Biochemist: The target is a UPF0033 domain-containing protein from Alphaproteobacteria: MTGNNITISLLGLKCPMPVLKANKKVKSYKSGDIINFLVDDESAPKDFEIFCETKGYKILKIQKEKFITISIKI

The starting antibody Fv, with its heavy (HC) and light (LC) chains each numbered sequentially, is: VH: QVQLQESGPGLVKPSETLSLTCTVSGFSISSYNLHWVRQAPGKGLEWLGVIDSDGDAFYNTPFTSRLTISVDTSKNQFSLKLSSVTAADTAVYYCARQTSTYFDHWGQGTLVTVSS VL: EIVLTQSPDFQSVTPKEKVTITCRASQSSYSPLHWYQQKPDQSPKLLIKHTSTLASGIPSRFSGSGSGTDFTLTINSLEAEDAATYYCQQSTNGTITFGQGTKLEIK

Predicted complex (target, then binder):
């Protein structure tokens, strides 16, 4: 059985807020969980790449449609 | 009209806590991200931190151990406390409102001097 | 960490001249870059947002451009009231950073 798969909305947030809020939200979850962040700030994917590299999280997917979904495994 | 105004003591002794309040008007404090920025005499602007519309505070890395930003929505105020101050903390302190990714409104600034 | 380096640090200029100020980011970012004007003993004022869009009430003699790591603020015909310090600003990886400032004085 895999860990949790959670979706968290960060829509409407502009830099620096998406990655700051994401870092705080991640603390409520455990290693192996998958978190899908919804963002609409175009600069957020780059910030999340740096954030995940720094924390040792794995980016599973970045999907851009009506808004951007950044899926990470912590 | 949108206004922000800093207030607090202009003189703080070394090792004590610098405490400032920003009073805002013309908008709801809970609807915006609100920031503290300072400027040492003759120097540039330095971002200290932010409190968001949910009341979550985030701090620039050098200040994480000394800085607390908090909000009082009933008074339309948010505050800064910087502990263990030294002469290096002497600066004009500004509060500022974030729109998009920029600061569209700034307080007038208040000089805080750290001196014995 | 991102550092914004402005050039020049200081410039003495003659009215009516064209002035160019640069801001260079130490790393490329998708985050928009903004410019502020700070006159002596005043708080900063938003001048240009999103690289090239003038803020409300800003005269058309100001313009901004750039992309990637290199950004420019231009004052097409300097006025005496433009004597001020100018700062660029960007947000990257959860941190807001300002350039060190460029001070313009009138000859």
């Amino acid at each position: 059985m895999t860990g949790n798969n959670i979706t968290i909305s960060l829509l409407g947030l502009k830099c620096p807020m998406p990655v700051l809020k994401a870092n705080k939200k991640v603390k409520s979850y455990k290693s192996g969980d998958i978190i899908n962040f919804l963002v609409d700030d175009e600069s957020a994917p780059k910030d999340f790449e740096i954030f995940c590299e720094t924390k040792g999280y794995k980016i599973l997917k970045i999907q851009k449609e009506k808004f951007i979904t950044i899926s990470i495994k912590i | 009209q949108v206004q922000l105004q800093e207030s607090g003591p202009g003189l703080v002794k070394p090792s004590e806590t610098l405490s400032l309040t920003c009073t805002v008007s013309g908008f709801s404090i809970s609807s915006y991200n609100l920031h503290w920025v300072r400027q040492a005499p003759g120097k540039g602007l330095e971002w200290l931190g932010v409190i968001d519309s949910d009341g979550d505070a985030f701090y620039n890395t050098p200040f994480t151990s000394r800085l607390t930003i908090s909000v009082d929505t009933s008074k339309n105020q948010f505050s800064l406390k910087l502990s263990s101050v030294t002469a290096a903390d002497t600066a004009v302190y500004y509060c500022a409102r974030q729109t998009s990714t920029y600061f569209d409104h700034w307080g007038q600034g208040t000089l805080v001097t750290v001196s014995s | 960490e991102i550092v914004l380096t402005q050039s020049p640090d200081f410039q003495s200029v003659t009215p009516k001249e064209k002035v160019t100020i640069t801001c260079r980011a130490s790393q490329s970012s998708y985050s928009p870059l903004h410019w502020y004007q700070q006159k002596p003993d005043q708080s900063p004022k938003l001048l240009i947002k999103h690289t090239s869009t003038l803020a409300s009430g800003i005269p058309s003699r100001f313009s901004g451009s750039g992309s990637g790591t290199d950004f420019t603020l231009t004052i097409n015909s300097l006025e005496a009231e433009d004597a001020a310090t100018y700062y660029c600003q960007q947000s990257t990886n959860g941190t807001i950073t300002f350039g060190q400032g460029t001070k313009l004085e009138i000859k």

Structural biologist: Every structure and binding outcome here is predicted from a modelled interface rather than measured.

Biochemist: What happens with HC N33D and S100D plus LC S31H and S91A?

Structural biologist: Predicted binding is stronger, and this candidate becomes the parent sequence. In CDR-L1, LC S31 only grazes target S43, whereas histidine reaches far enough to rest against target C15 and S43 and hydrogen-bond to D47. In CDR-L3, the less polar LC A91 settles against target C15, which serine only brushes. HC position 33 still lies against target M17, and HC position 100 still skims K14 and C15. The new contacts suggest a light-chain contribution, but no swap is isolated.

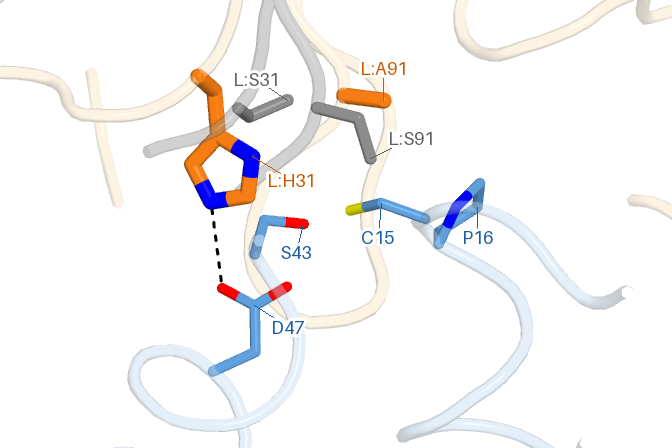
LC S31H and S91A are shown with old side chains in gray, new ones in orange, and target C15, P16, S43 and D47 in blue. Throughout, dashed lines are the polar contacts of just the one model drawn; some don't hold up in repeat predictions, and the text doesn't count them.

Biochemist: What about HC F58W, in CDR-H2?

Structural biologist: It is predicted to diminish binding. Phenylalanine lies across target M17, L20, K21 and K24 on a helix. Tryptophan keeps those contacts and adds a hydrogen bond to the L20 backbone, while HC D56 loses its salt bridge to target K21. The larger ring may crowd this site enough to outweigh the new bond.

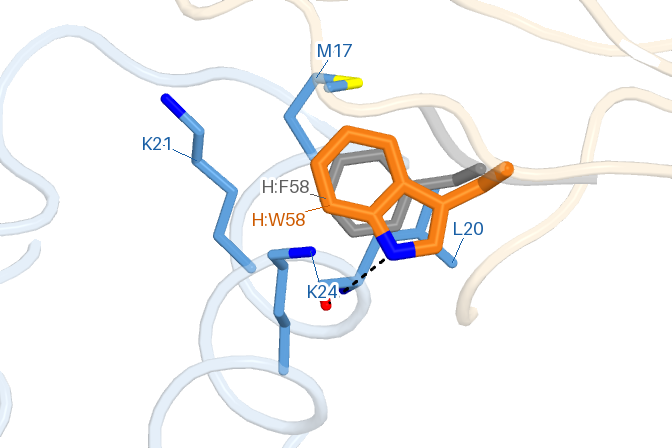
HC F58W is shown with target M17, L20, K21 and K24.

Biochemist: And HC Q98F, in CDR-H3?

Structural biologist: That is a large predicted loss. Glutamine hydrogen-bonds to the backbone of target C15, which a phenyl ring cannot do. The ring meets target P16 instead, while HC V50 loses contact with target M17 and HC T101 with target C15. This spot seems to suit a slender polar side chain.

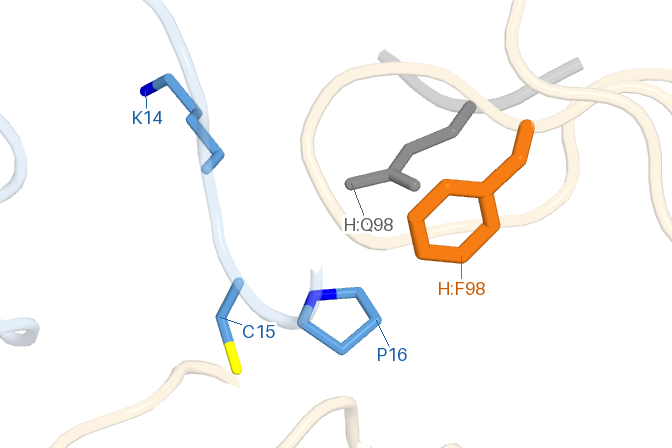
HC Q98F appears beside target K14, C15 and P16.

Biochemist: How do HC D54L and T101E fare together?

Structural biologist: They are predicted to be neutral, so the parent sequence stays. Leucine gives up the CDR-H2 aspartate's salt bridge to target K21. Glutamate keeps threonine's contact with target C15 but brings a negative charge near target D41. Elsewhere, LC Y30 gains a backbone hydrogen bond with target S43 and LC H31 leans on target D47, which may offset those costs.

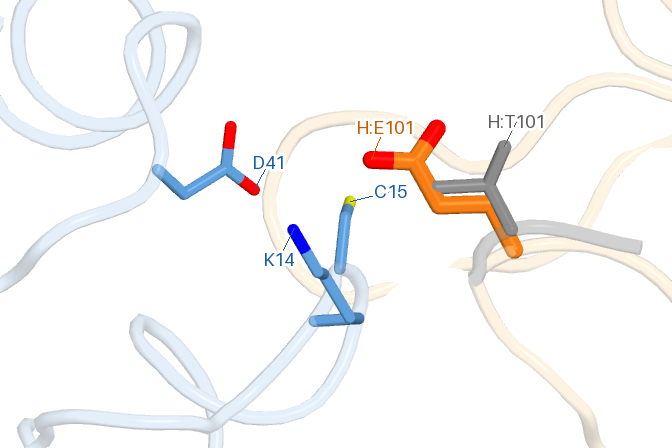
HC T101E is drawn with target K14, C15 and D41.

Biochemist: What does LC T92Y do?

Structural biologist: It is predicted to boost binding and joins the parent sequence. At this CDR-L3 position, threonine hardly reaches target C15, whereas tyrosine rests against I50 on a target helix. The ring probably helps by covering hydrophobic surface beyond the short side chain's reach.

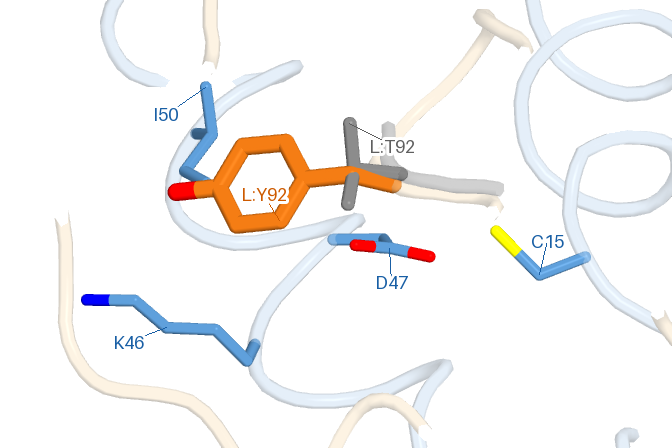
LC T92Y is shown with target C15, K46, D47 and I50.

Biochemist: What about HC D52F with F58D?

Structural biologist: Predicted binding is far weaker. In the parent sequence, HC D52 forms a salt bridge with target K21, and HC F58 covers the helix around target M17 and L20. The candidate has no reliable placement, so its contacts are unknown. Exchanging the acid and the ring plausibly mismatches both sites.

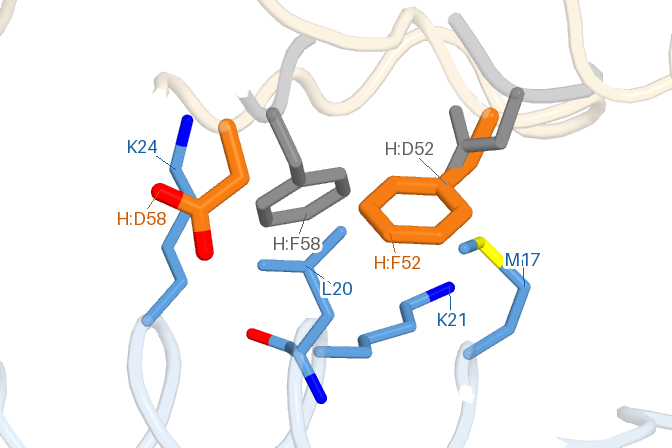
HC D52F and F58D appear with target M17, L20, K21 and K24.

Biochemist: And HC F58V with LC Y92R?

Structural biologist: This candidate is much less likely to bind, by the model, and its position on the target is uncertain. It removes the rings that meet the target's M17 helix and I50. Valine may be too short and arginine too polar to replace them, though their effects cannot be separated.

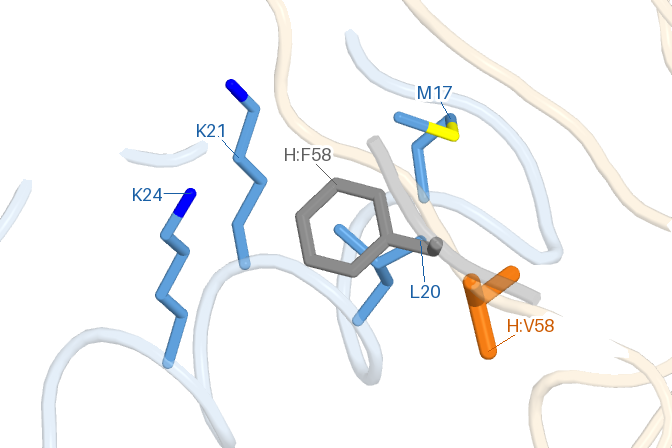
HC F58V is drawn beside target M17, L20, K21 and K24.

Biochemist: What comes of HC D100S with LC A91G, Y92Q and I96V?

Structural biologist: A large predicted loss. LC A91, Y92 and I96 sit against target C15, P16 and I50 as a group, and none of the replacements, including HC S100, holds a consistent target contact. HC D52 also stops packing against target K21. Trimming so much nonpolar surface from CDR-L3 probably loosens the loop's fit.

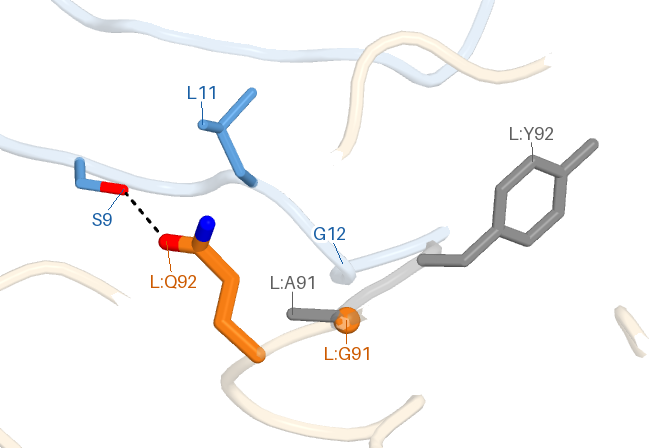
LC Y92Q and A91G are shown near target S9, L11 and G12, with the old binder overlaid on the new pose.

Biochemist: How about HC D33W, D54Y and F58T with LC Y92V?

Structural biologist: The set is predicted to be strongly deleterious. Bulky rings replace HC D33, against target M17, and HC D54, paired with target K21. Small branched residues replace the rings on the target's M17 helix and I50. No dependable pose emerges, so lost charge pairing and poor shape fit are only possible explanations.

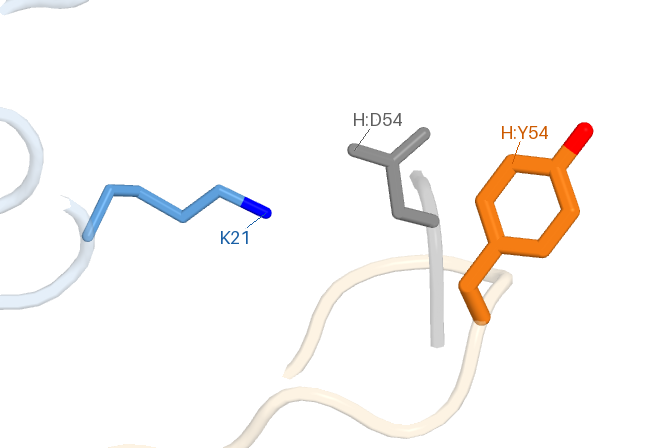
HC D54Y is shown with target K21, with the candidate overlaid on the earlier design's pose.

Biochemist: What about HC D56Q, F58Y and T101F with LC G94I?

Structural biologist: Predicted binding is much weaker, and the modelled arrangement is unreliable. Glutamine lacks the charge that pairs HC D56 with target K21 and K24. The other swaps add a hydroxyl to HC F58 and bulk where HC T101 meets target C15 and LC G94 skims target P16, V19 and L20. Lost charge or crowding could be responsible.

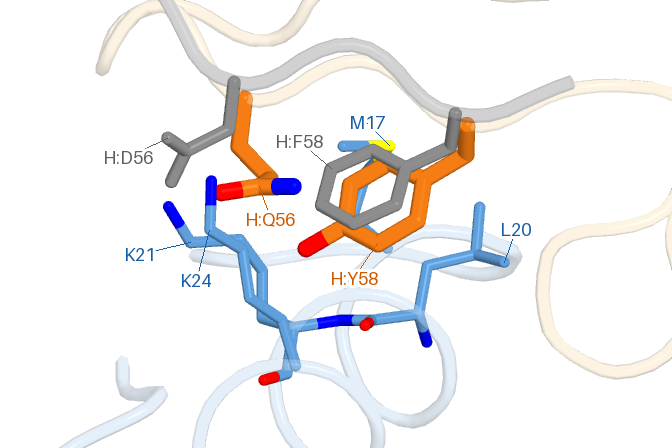
HC F58Y and D56Q, superimposed on the earlier design's pose, appear with target M17, L20, K21 and K24.

Biochemist: And HC D33N and D100S with LC H31S and T95I?

Structural biologist: They are predicted to diminish binding sharply. LC S31 loses histidine's hydrogen bond to target D47 and its close fit against S43 and D47. LC A91 slips off target C15, and LC I95 loses threonine's faint touch on target P16. The swapped HC positions keep their contacts, and HC D52 gains one with target M17. This points toward LC H31 mattering, without isolating it.

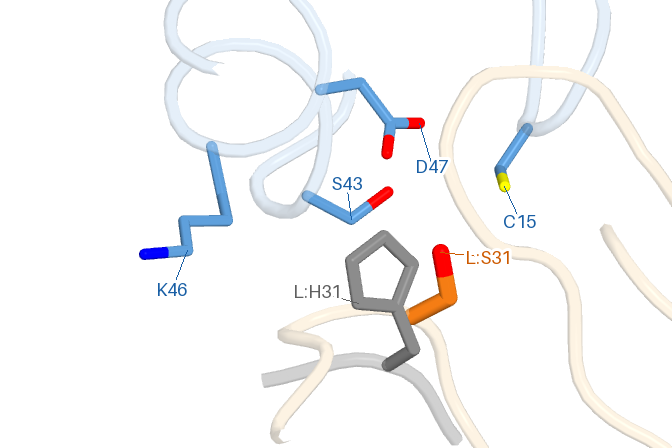
LC H31S is drawn with target C15, S43, K46 and D47.

Biochemist: What if HC F58Y is paired with LC H31S?

Structural biologist: That too is a large predicted loss, with no trustworthy pose to inspect. Tyrosine preserves a ring for the target's M17 helix, whereas serine removes the imidazole that engages target S43 and D47. Since the previous candidate also carries LC H31S, that swap is the likelier cause.

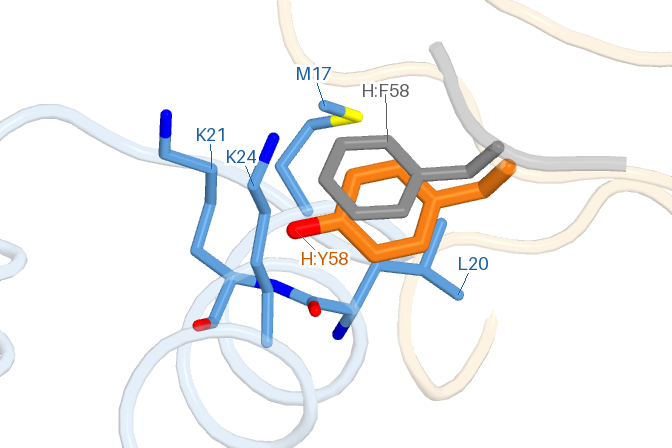
HC F58Y, placed on the earlier design's pose, is shown with target M17, L20, K21 and K24.

Biochemist: What does HC D100F do alone?

Structural biologist: It is predicted to be deleterious. Aspartate only brushes target K14 and C15, while phenylalanine lies against K14. Despite the closer contact, an acid may suit the lysine's positive surroundings better than a hydrophobic ring does.

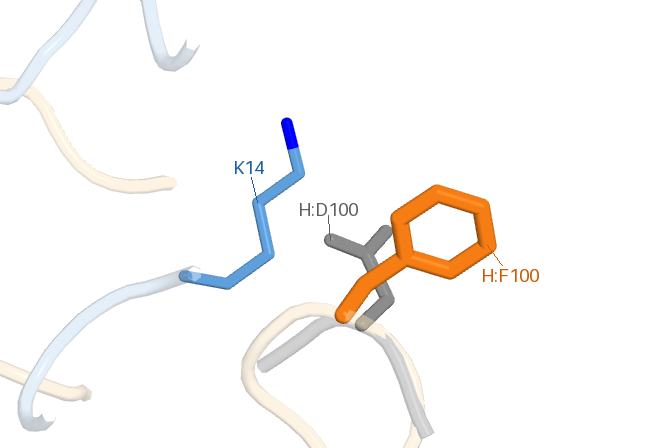
HC D100F appears beside target K14.

Biochemist: How do LC H31Y, P32Y, G94F and T95W fare?

Structural biologist: By the model, this candidate is far less likely to bind, and it cannot be placed with confidence. It replaces the histidine bonded to target D47 and puts large rings at positions that only graze target S43, P16, V19 and L20. Those light contacts may not mean there is room to fill.

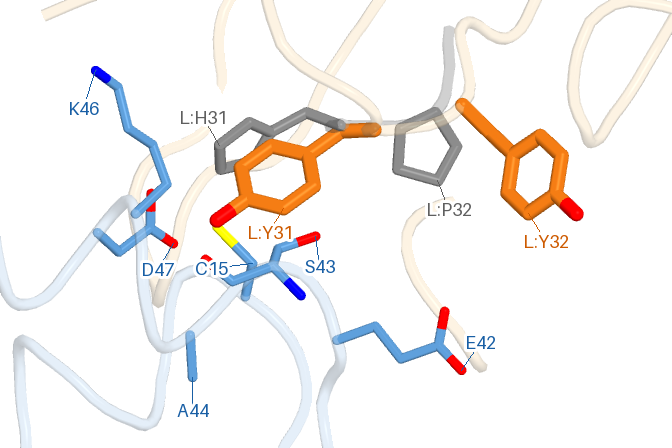
LC H31Y and P32Y, overlaid on the earlier design's pose, appear with target residues including C15, S43, K46 and D47.

Biochemist: What about HC S53K with LC Y30Q?

Structural biologist: The pair is predicted to be beneficial, and both swaps enter the parent sequence. In CDR-H2, HC S53 has no lasting target contact, and lysine only just reaches target L13. In CDR-L1, LC position 30 skims target S43 before and after. HC D52 gains contact with target M17, but these small changes do not clearly explain the result.

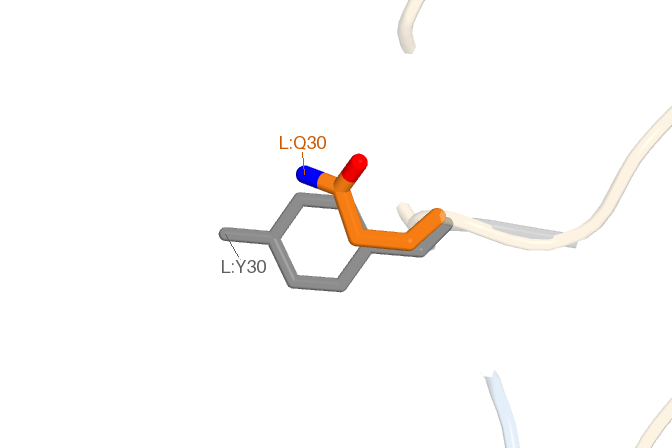
LC Y30Q is shown with no target residue close enough to draw.

Biochemist: And HC F58Y by itself?

Structural biologist: Predicted binding is about unchanged, so the parent sequence keeps phenylalanine. Tyrosine covers the same target M17, L20, K21 and K24, although HC D52 loses packing against M17 and K21, and HC D56 its salt bridge to K21. That bridge thus seems dispensable here, leaving size the likelier problem with tryptophan. The result also adds to the suspicion on LC H31S in the earlier pair.

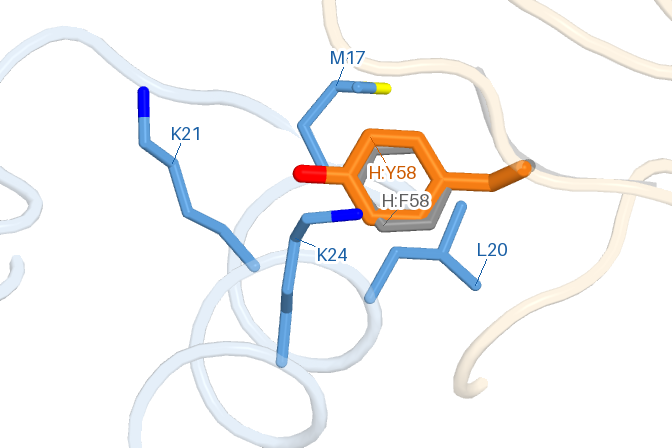
HC F58Y is drawn with target M17, L20, K21 and K24.

Biochemist: What happens with HC F58I and Q98Y plus LC Y92F and I96Y?

Structural biologist: Predicted binding is far weaker, and the new contacts cannot be read reliably. HC position 58 loses its ring, LC position 92 loses its hydroxyl, and tyrosines replace the residues meeting the target's C15 backbone and P16. HC Q98Y resembles the unfavorable HC Q98F, but any of the swaps may contribute.

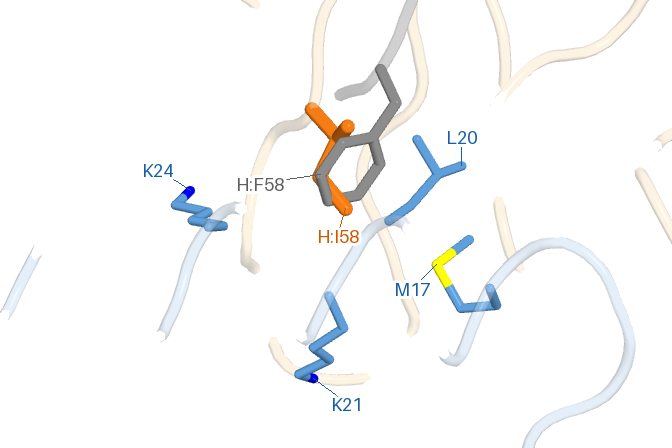
HC F58I appears with target M17, L20, K21 and K24.

Biochemist: And HC D100W and T101L with LC Y92V and N93E?

Structural biologist: They are predicted to diminish binding greatly, leaving no convincing pose. The HC swaps add hydrophobic bulk beside target K14 and C15, and valine removes the ring on target I50. LC N93 also touches I50 and hydrogen-bonds through its backbone to target D47, so glutamate there might meet charge repulsion.

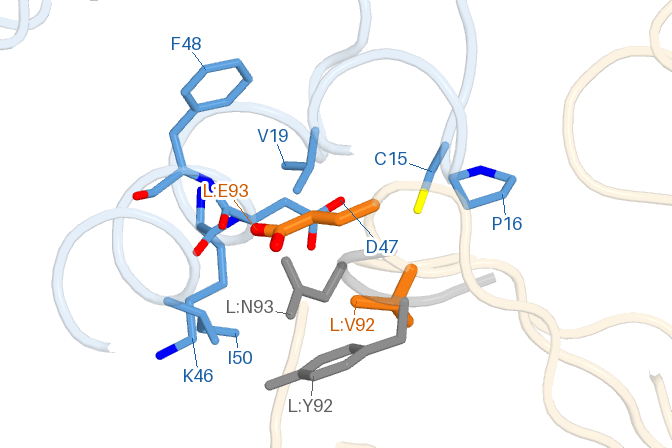
LC N93E and Y92V, set on the earlier design's pose, are shown with target residues including C15, K46, D47 and I50.

Biochemist: Which design is best overall?

Structural biologist: The one carrying HC N33D, S53K and S100D with LC Y30Q, S31H, S91A and T92Y. Its predicted binding is far stronger than the starting design's, and its interface is modelled with confidence. Its sequence is: VH: QVQLQESGPGLVKPSETLSLTCTVSGFSISSYDLHWVRQAPGKGLEWLGVIDKDGDAFYNTPFTSRLTISVDTSKNQFSLKLSSVTAADTAVYYCARQTDTYFDHWGQGTLVTVSS VL: EIVLTQSPDFQSVTPKEKVTITCRASQSSQHPLHWYQQKPDQSPKLLIKHTSTLASGIPSRFSGSGSGTDFTLTINSLEAEDAATYYCQQAYNGTITFGQGTKLEIK

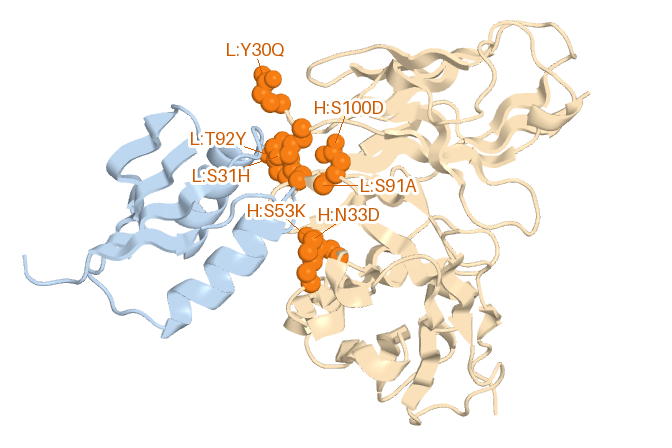
The whole final complex shows the target in pale blue and the binder in pale orange, with side chains that differ from the start as orange spheres.

Biochemist: So what does this target want from a binder?

Structural biologist: Along the target's M17 helix, the predictions favor phenylalanine or tyrosine at HC position 58, with HC D33 and V50 against M17. The acids HC D52, D54 and D56 face the target's K21 and K24 patch, though not every salt bridge appears essential.

Around target C15 and P16, they favor a backbone hydrogen bond from HC Q98 and modestly sized side chains such as HC T101, LC A91 and LC I96. On the target's other helix, they favor LC H31 and the LC N93 backbone bonding to D47, and the LC Y92 ring against I50.

They disfavor phenylalanine at HC position 98 or 100 and tryptophan at HC position 58. On the less direct evidence of combined swaps, they also argue against losing LC H31, removing the rings of HC F58 or LC Y92, and loading the light-chain loops with several bulky residues at once.